# Mutating an antibody Fv against a phage integrase domain

The target, from a phage integrase SAM-like domain-containing protein of Faecalibacterium: MRNRDLRPAARPNPTIQQAFERFQKYNRLKNLSQGSLDFYAAKGRSFFRFLGDTEQPIHTITEETVEDYIFYMKDQKLHDTTINTNLRMVRAFCTGVWKKAIWKSIRSD

The starting antibody Fv, heavy and light variable domains: VH: EVQLVESGGGLVQPGGSLRLSCAASGFTFSEEWMTWVRQAPGKGLEWVSVIDDEGNTNYADSVKGRFTISRHNSKNTLFLQMNSLRAEDTAVYYCARIQEGYAMDVWGQGTTVTVSS VL: DIQMTQSPSSLSASVGDRVTITCRASQSVSRFLNWYQQKPGKAPKLLIFAATKLETGAPSRFSGSGSGTDFTLTISSLQPEDFATYYCQQSYRPFSPTFGQGTKLEIK

Predicted complex (target, then binder):
Amino acid sequence: MRNRDLRPAARPNPTIQQAFERFQKYNRLKNLSQGSLDFYAAKGRSFFRFLGDTEQPIHTITEETVEDYIFYMKDQKLHDTTINTNLRMVRAFCTGVWKKAIWKSIRSD
Amino acid sequence: EVQLVESGGGLVQPGGSLRLSCAASGFTFSEEWMTWVRQAPGKGLEWVSVIDDEGNTNYADSVKGRFTISRHNSKNTLFLQMNSLRAEDTAVYYCARIQEGYAMDVWGQGTTVTVSS
Amino acid sequence: DIQMTQSPSSLSASVGDRVTITCRASQSVSRFLNWYQQKPGKAPKLLIFAATKLETGAPSRFSGSGSGTDFTLTISSLQPEDFATYYCQQSYRPFSPTFGQGTKLEIK
Repeated sequence: MRNRDLRPAARPNPTIQQAFERFQKYNRLKNLSQGSLDFYAAKGRSFFRFLGDTEQPIHTITEETVEDYIFYMKDQKLHDTTINTNLRMVRAFCTGVWKKAIWKSIRSD
Repeated sequence: EVQLVESGGGLVQPGGSLRLSCAASGFTFSEEWMTWVRQAPGKGLEWVSVIDDEGNTNYADSVKGRFTISRHNSKNTLFLQMNSLRAEDTAVYYCARIQEGYAMDVWGQGTTVTVSS
Repeated sequence: DIQMTQSPSSLSASVGDRVTITCRASQSVSRFLNWYQQKPGKAPKLLIFAATKLETGAPSRFSGSGSGTDFTLTISSLQPEDFATYYCQQSYRPFSPTFGQGTKLEIK
């Protein structure tokens, strides 16, 4: 049951899932093509299968997480072009998170 | 409300063929990886085959060349075509969805294949 | 293929006991280790994924630990409904996953 009778609760750290939903919302607002949105969705699903738990807070994704994903994909013998396209999504997503562009509508700082 | 329902099992002679179906509902089938796992009577679980969301496949060595996994995304249906069946293929065959951590998070009830003279 | 070896093959325990089942991989599978419960005549059910994450709806008395090659499934206080066979499974090679041979848990 939600507590709705007090001052707004401290803003929770968004989960990885929530951060990605906001990332796609901003991409849509920037008028990215449906093909680009579908690309990010497909590559997002690949990354989330690797992460294993997208209900964790977004700050659990670190530079080490991305390095581990690169190592994992290479150890699975994926073609370099596949690895590079997967990383393009991950870097776009993480750049938005680290620059806090995705969270500007929630925070005043 | 995610469901997987297998069908098409039965009794078949060695060397025969059988096609299993797995009907999926409650999720966007075309986006998910799917797998077949079998279990011989009184034995443990044995992975059989996998198909990803792009149609790439792989097979256990024991069935490679004889079994073919496929999917029909508009019908939300997974298939396993089994040819050149052998007595050791006798098992309950399960379909499953693959999700986070590449775990098999939802399973069907299984369909029984018996290969006997 | 990555071989998964479970220990023990079977065990008996009393209601309320703490139960530990182990799984060893022939090479590192990182955190890509899943646990399934199967009751007689039923399909397997996912309990634990990514070595330590409890599946939605699984009882909190189940926990997983380990990374790399050595993993454990723990039931903190055994209940009568926990009679089942438990399987570990690596998903580090998602195009060639393998299962352990199973551990049959009996309540005495």

The site spans a helical stretch of the target (R45, S46 and F48 to L51), the following loop (G52 to E55), and the helical residues Y72, D75 and Q76. Residues marked heavy or light belong to the antibody and all others to the target, numbered sequentially along each chain. All structures and outcomes here are computed, not measured. Each variant is made from and compared with the template, the best design up to that point.

1. Does heavy E31R + light R31K improve, impair or maintain predicted binding? It likely maintains it, and the template stays. In CDR-H1, arginine replaces a salt bridge to target R45 with a nearby like charge, yet still packs against R45 and keeps the backbone hydrogen bond to R49. In CDR-L1, lysine preserves the hydrogen bonds to the F50 and L51 backbone. The salt bridge seems dispensable, although the two mutations could offset each other.

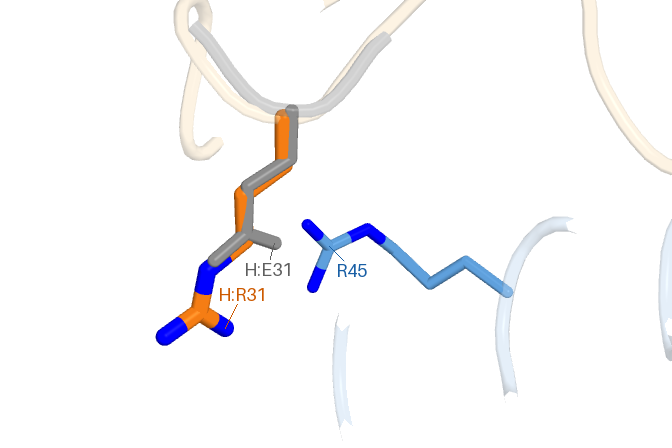
Heavy E31R beside target R45, with the old side chain gray, the new one orange and target residues blue. Dashes in these pictures mark polar contacts in a single prediction; some don't hold up in repeat predictions, and the text doesn't count them.

2. What is the predicted binding outcome of light R93Y? A reduction. This CDR-L3 arginine forms a salt bridge with target D75 and hydrogen bonds to its backbone. Tyrosine gives up both and lies against Q76, while light R31 loses its bond to L51. An aromatic contact apparently cannot replace the charge pair.

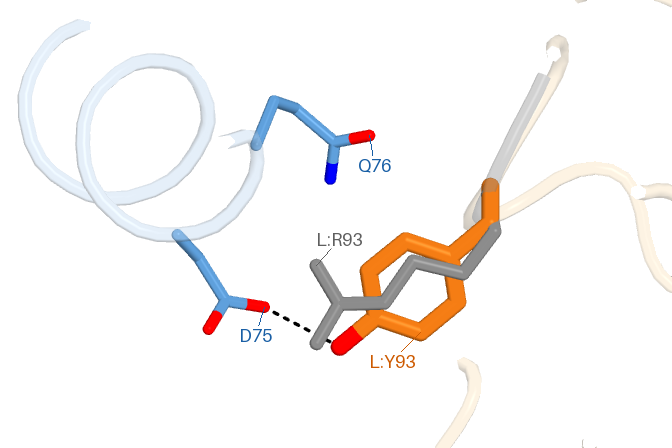
Light R93Y with target D75 and Q76.

3. After heavy G101F, is the antibody expected to attach better? No, far less well. This CDR-H3 glycine makes a backbone-to-backbone hydrogen bond with target R49. With phenylalanine, the complex cannot be modelled reliably. Such a close approach of two backbones probably leaves little room for a ring.

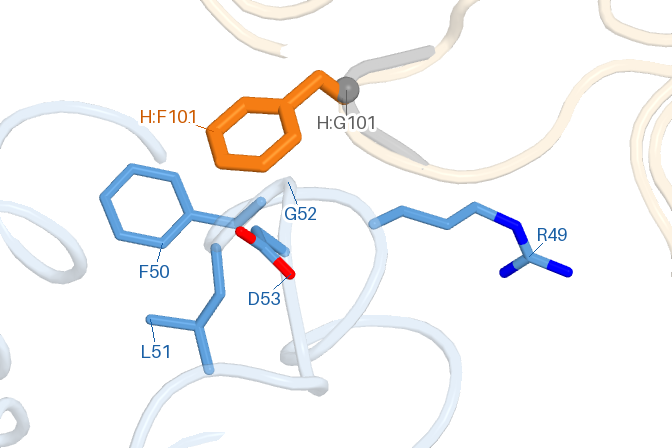
Heavy G101F laid onto the template's pose, with target R49 to D53.

4. Does light K53Y leave the target more firmly bound in the model? No, much less firmly. The CDR-L2 lysine rests against target D53 and forms a salt bridge with it. The tyrosine variant finds no dependable placement, so its contacts are unknown, but losing a positive charge beside an acidic loop is a plausible cause.

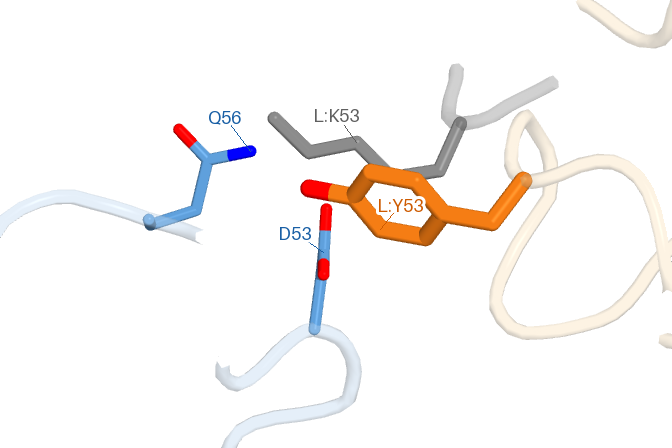
Light K53Y with target D53 and Q56.

5. Estimate whether light R31H improves, impairs or maintains binding. The prediction is that it improves, and this variant becomes the template. Arginine in this CDR-L1 position hydrogen bonds to the backbone of target F50 and L51, whereas the shorter histidine keeps only the F50 bond. The contacts do not explain the gain.

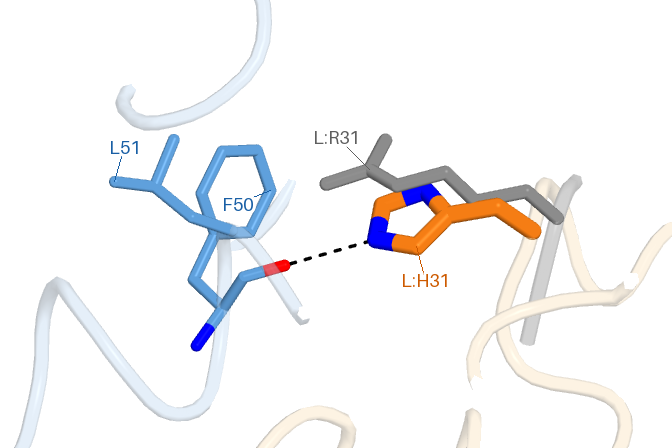
Light R31H with target F50 and L51.

6. What does heavy E100R do to computed binding? It brings an improvement and is carried forward. The CDR-H3 glutamate packs against target G52 and hydrogen bonds to T54, and arginine retains only the packing. Since no new bond appears, the benefit may come from removing a negative charge near the loop that carries target D53 and E55.

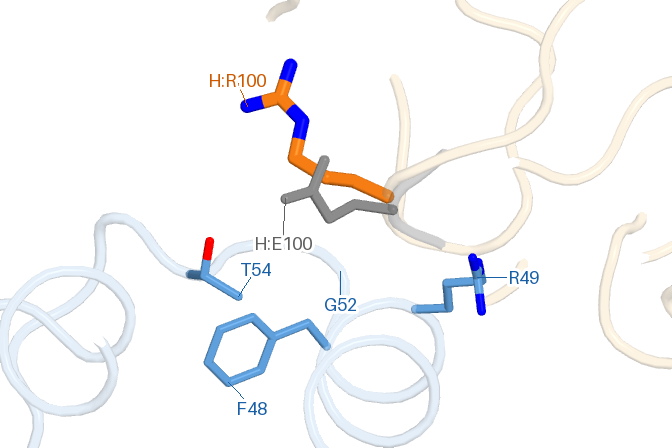
Heavy E100R with target F48, R49, G52 and T54.

7. Could you say whether heavy G101L makes the antibody attach better? No, it is predicted to attach less well. Leucine keeps glycine's backbone bond to target R49 and adds contact with G52. However, light H31 loses its bond to F50, light F49 comes away from G52, and light K53 no longer packs against target D53. As with phenylalanine, added bulk seems hard to accommodate, here at the light chain's expense.

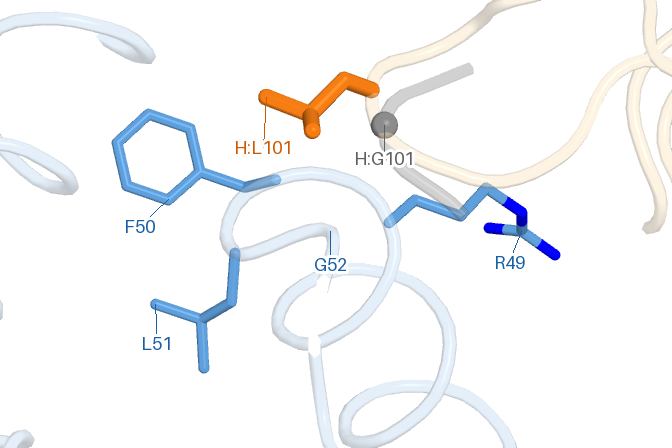
Heavy G101L with target R49 to G52.

8. Is the target expected to be held more firmly with heavy E31G + light Y92M? No, far less firmly. Glycine keeps the backbone bond to target R49 but loses both packing and salt bridge with R45. In CDR-L3, methionine still packs against Y72 and bonds through the backbone to Y72 and Q76, but lacks tyrosine's hydrogen bond to D75. Light R93 also loses its hydrogen bonds to D75 and Q76, and light F49 leaves G52. New contacts with K43, R49 and Y72 do not compensate, and neither mutation can be blamed alone.

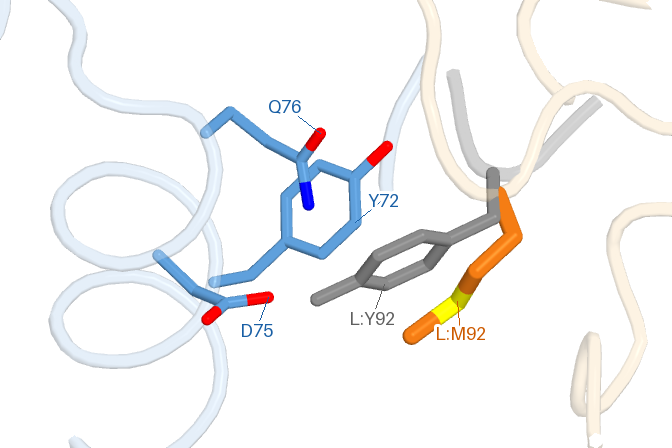
Light Y92M with target Y72, D75 and Q76.

9. Does heavy E31Y improve, impair or maintain modelled binding? It likely maintains it, so glutamate stays. Tyrosine gives up the salt bridge but preserves the packing against target R45 and the backbone bond to R49. Elsewhere, light R93 gains contact with D75 and light F49 loses contact with G52. Together with the arginine variant, this suggests that covering R45 matters more than pairing with its charge.

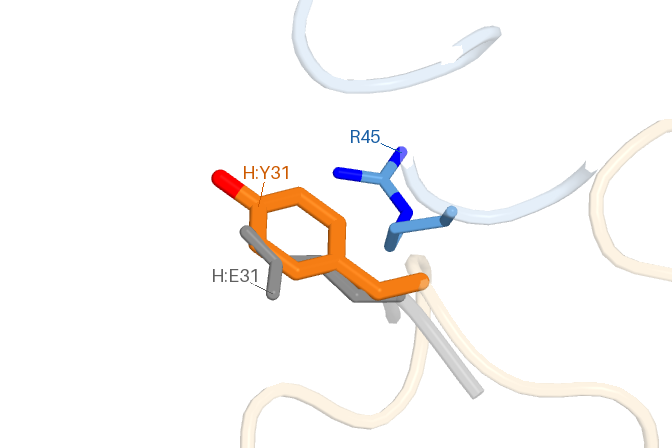
Heavy E31Y with target R45.

10. What binding outcome is predicted for light F49L? An improvement, which makes it the new template. This framework position just before CDR-L2 lies against target G52 with either side chain. With leucine, light K53 gains packing and a salt bridge with target E55. The smaller residue may let the acidic loop settle closer to that lysine.

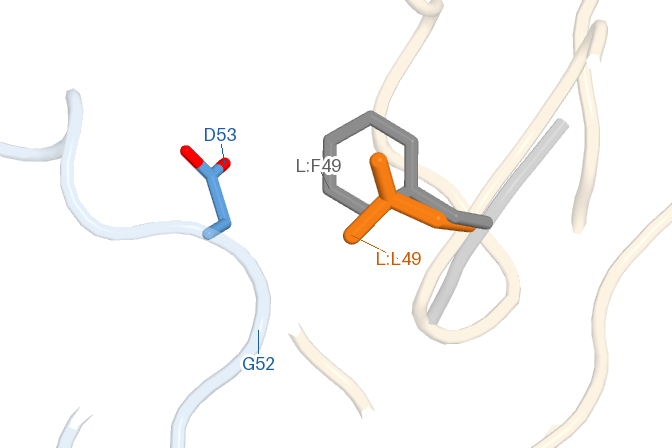
Light F49L with target G52 and D53.

11. Would the antibody be expected to attach better after heavy E31H + heavy R100L? Yes, it would, and both mutations are kept. Histidine drops the salt bridge to target R45 while retaining the packing and the backbone bond to R49. Leucine keeps arginine's contact with G52 and also reaches F48, and heavy E32 regains a salt bridge with R49. Hydrophobic contact with F48 is a reasonable explanation, but neither mutation is tested alone.

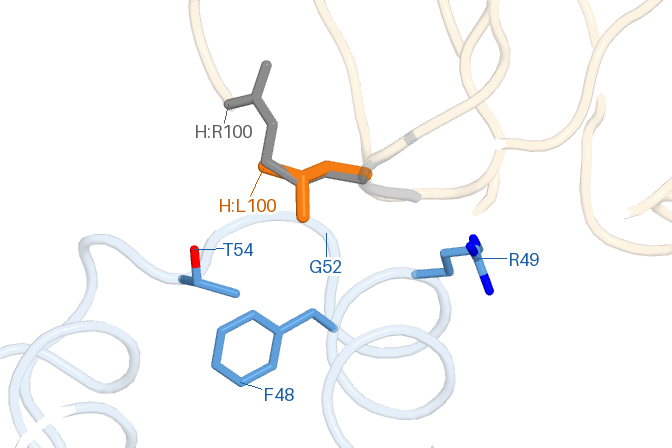
Heavy R100L with target F48, R49, G52 and T54.

12. Does heavy Y102V + light F32R leave the target more firmly bound? No, much less firmly by prediction, and no trustworthy complex emerges. In the template, the CDR-H3 tyrosine packs against target R49 and Y72, and the CDR-L1 phenylalanine against F50 and Y72. Removing both rings probably dismantles the aromatic center of the interface, though their shares cannot be separated.

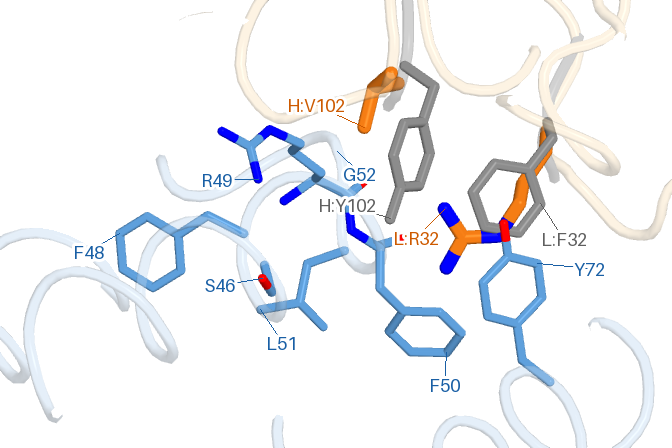
Heavy Y102V + light F32R laid onto the template's pose, with target S46, F48 to G52 and Y72.

13. Estimate whether light S91T improves, impairs or maintains binding. It is predicted to maintain it, and serine stays. Both residues only graze target Y72 from CDR-L3, so threonine's extra methyl group seems to have little to gain or disturb.

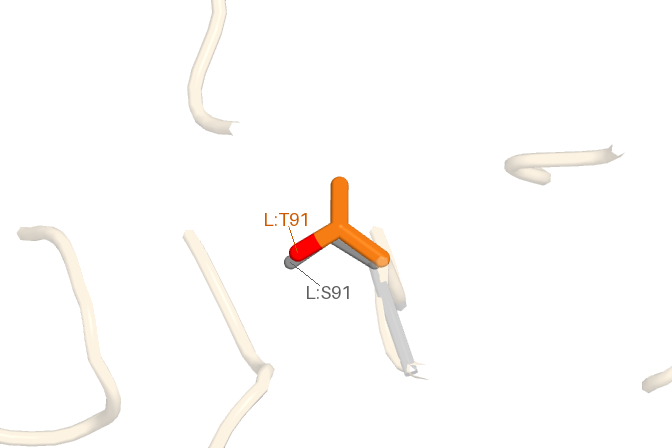
Light S91T, with no target residue close enough to be drawn.

14. What is the computed binding outcome of heavy Y102E? A large reduction, with no reliable docking. Glutamate could in principle pair with target R49, but it lacks the flat ring that tyrosine lays against R49 and Y72. This single mutation suggests that the position needs packing surface that a complementary charge cannot replace.

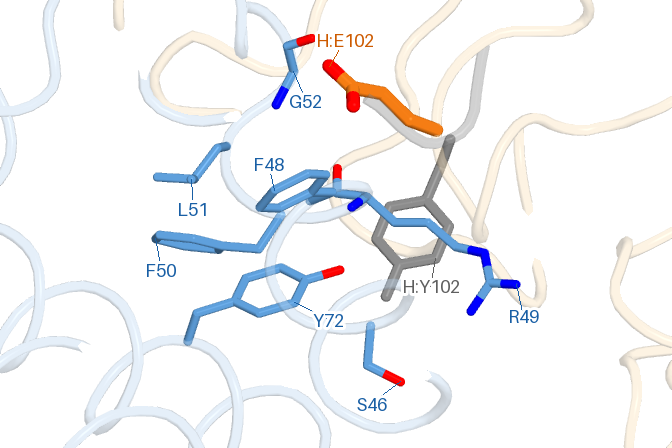
Heavy Y102E laid onto the template's pose, with target S46, F48 to G52 and Y72.

15. On the present template, is light K53Y predicted to attach better? No, less well. Lysine now packs against target D53 and E55 and forms a salt bridge with E55, whereas tyrosine touches only D53. The loss is milder than on the starting design, but both results point to a preference for positive charge here.

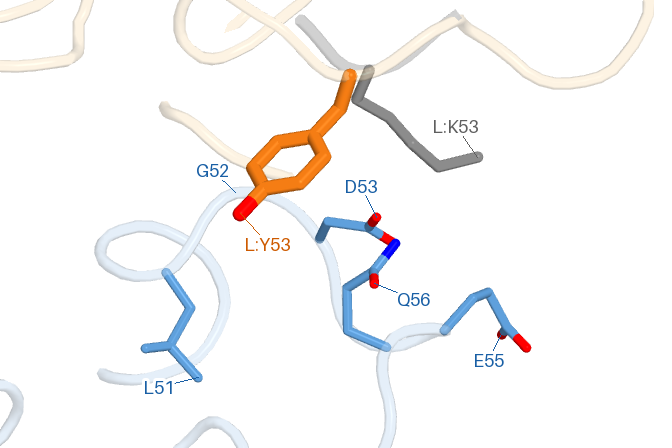
Light K53Y with target L51 to D53, E55 and Q56.

16. Is the modelled hold on the target firmer with light A50W? No, it is less firm. The CDR-L2 alanine just brushes target L51 and G52, while tryptophan packs against both and F50. In exchange, light H31 loses its hydrogen bond and packing with F50, and light L49 loses G52. The large ring appears to displace useful neighbors.

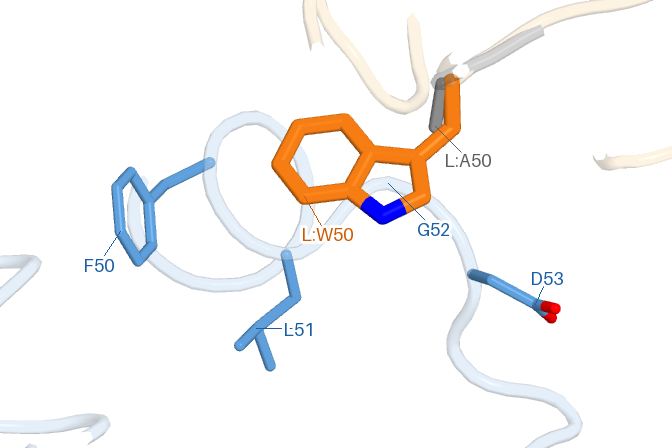
Light A50W with target F50 to D53.

17. Does heavy D53N improve, impair or maintain predicted binding? It likely maintains it, and the template is unchanged. This CDR-H2 aspartate forms a salt bridge with target R45 in the starting design, but here only skims R49, as does asparagine. Heavy E32 loses its salt bridge with R49 at no evident cost.

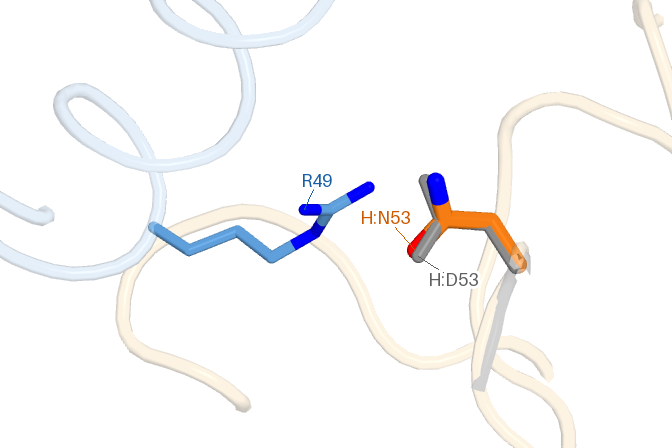
Heavy D53N with target R49.

The best design is variant 11, which carries heavy E31H + heavy E100L + light R31H + light F49L. Its interface is modelled with confidence, and it is predicted to bind far better than the starting design.

Its sequence: VH: EVQLVESGGGLVQPGGSLRLSCAASGFTFSHEWMTWVRQAPGKGLEWVSVIDDEGNTNYADSVKGRFTISRHNSKNTLFLQMNSLRAEDTAVYYCARIQLGYAMDVWGQGTTVTVSS VL: DIQMTQSPSSLSASVGDRVTITCRASQSVSHFLNWYQQKPGKAPKLLILAATKLETGAPSRFSGSGSGTDFTLTISSLQPEDFATYYCQQSYRPFSPTFGQGTKLEIK

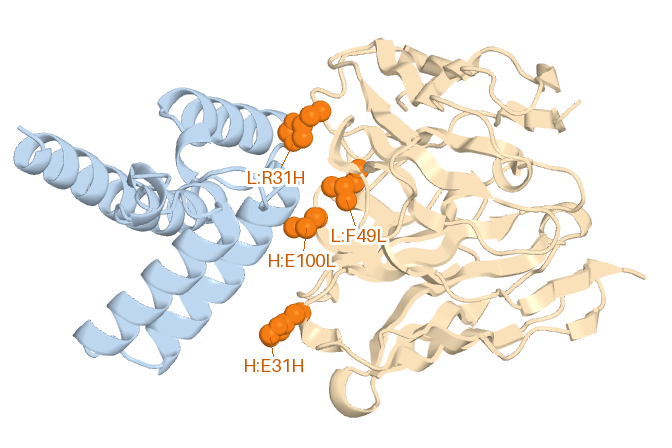
The whole final complex, with the target pale blue, the antibody pale orange and side chains that differ from the start as orange spheres.

The predictions favor an aromatic center, with heavy Y102 against target R49 and Y72 and, on less direct evidence, light F32 against F50 and Y72. Heavy W33 also covers R49 but is untested. Glycine is preferred at heavy 101, where the two backbones meet. On the flanks, the models favor positive side chains facing the target's acids: light K53 at D53 and E55, and light R93 at D75, beside the hydrogen bonds of light Y92.

Around target F48 to G52, moderate side chains fare best: leucine at heavy 100 and light 49, and histidine at light 31. Heavy 31 seems to want a side chain that covers R45, with little regard to charge, while light 91 and heavy 53 tolerate conservative changes. The predictions argue against bulk at heavy 101 or light 50, glutamate at heavy 100 or 102, and trading either flanking positive charge for tyrosine.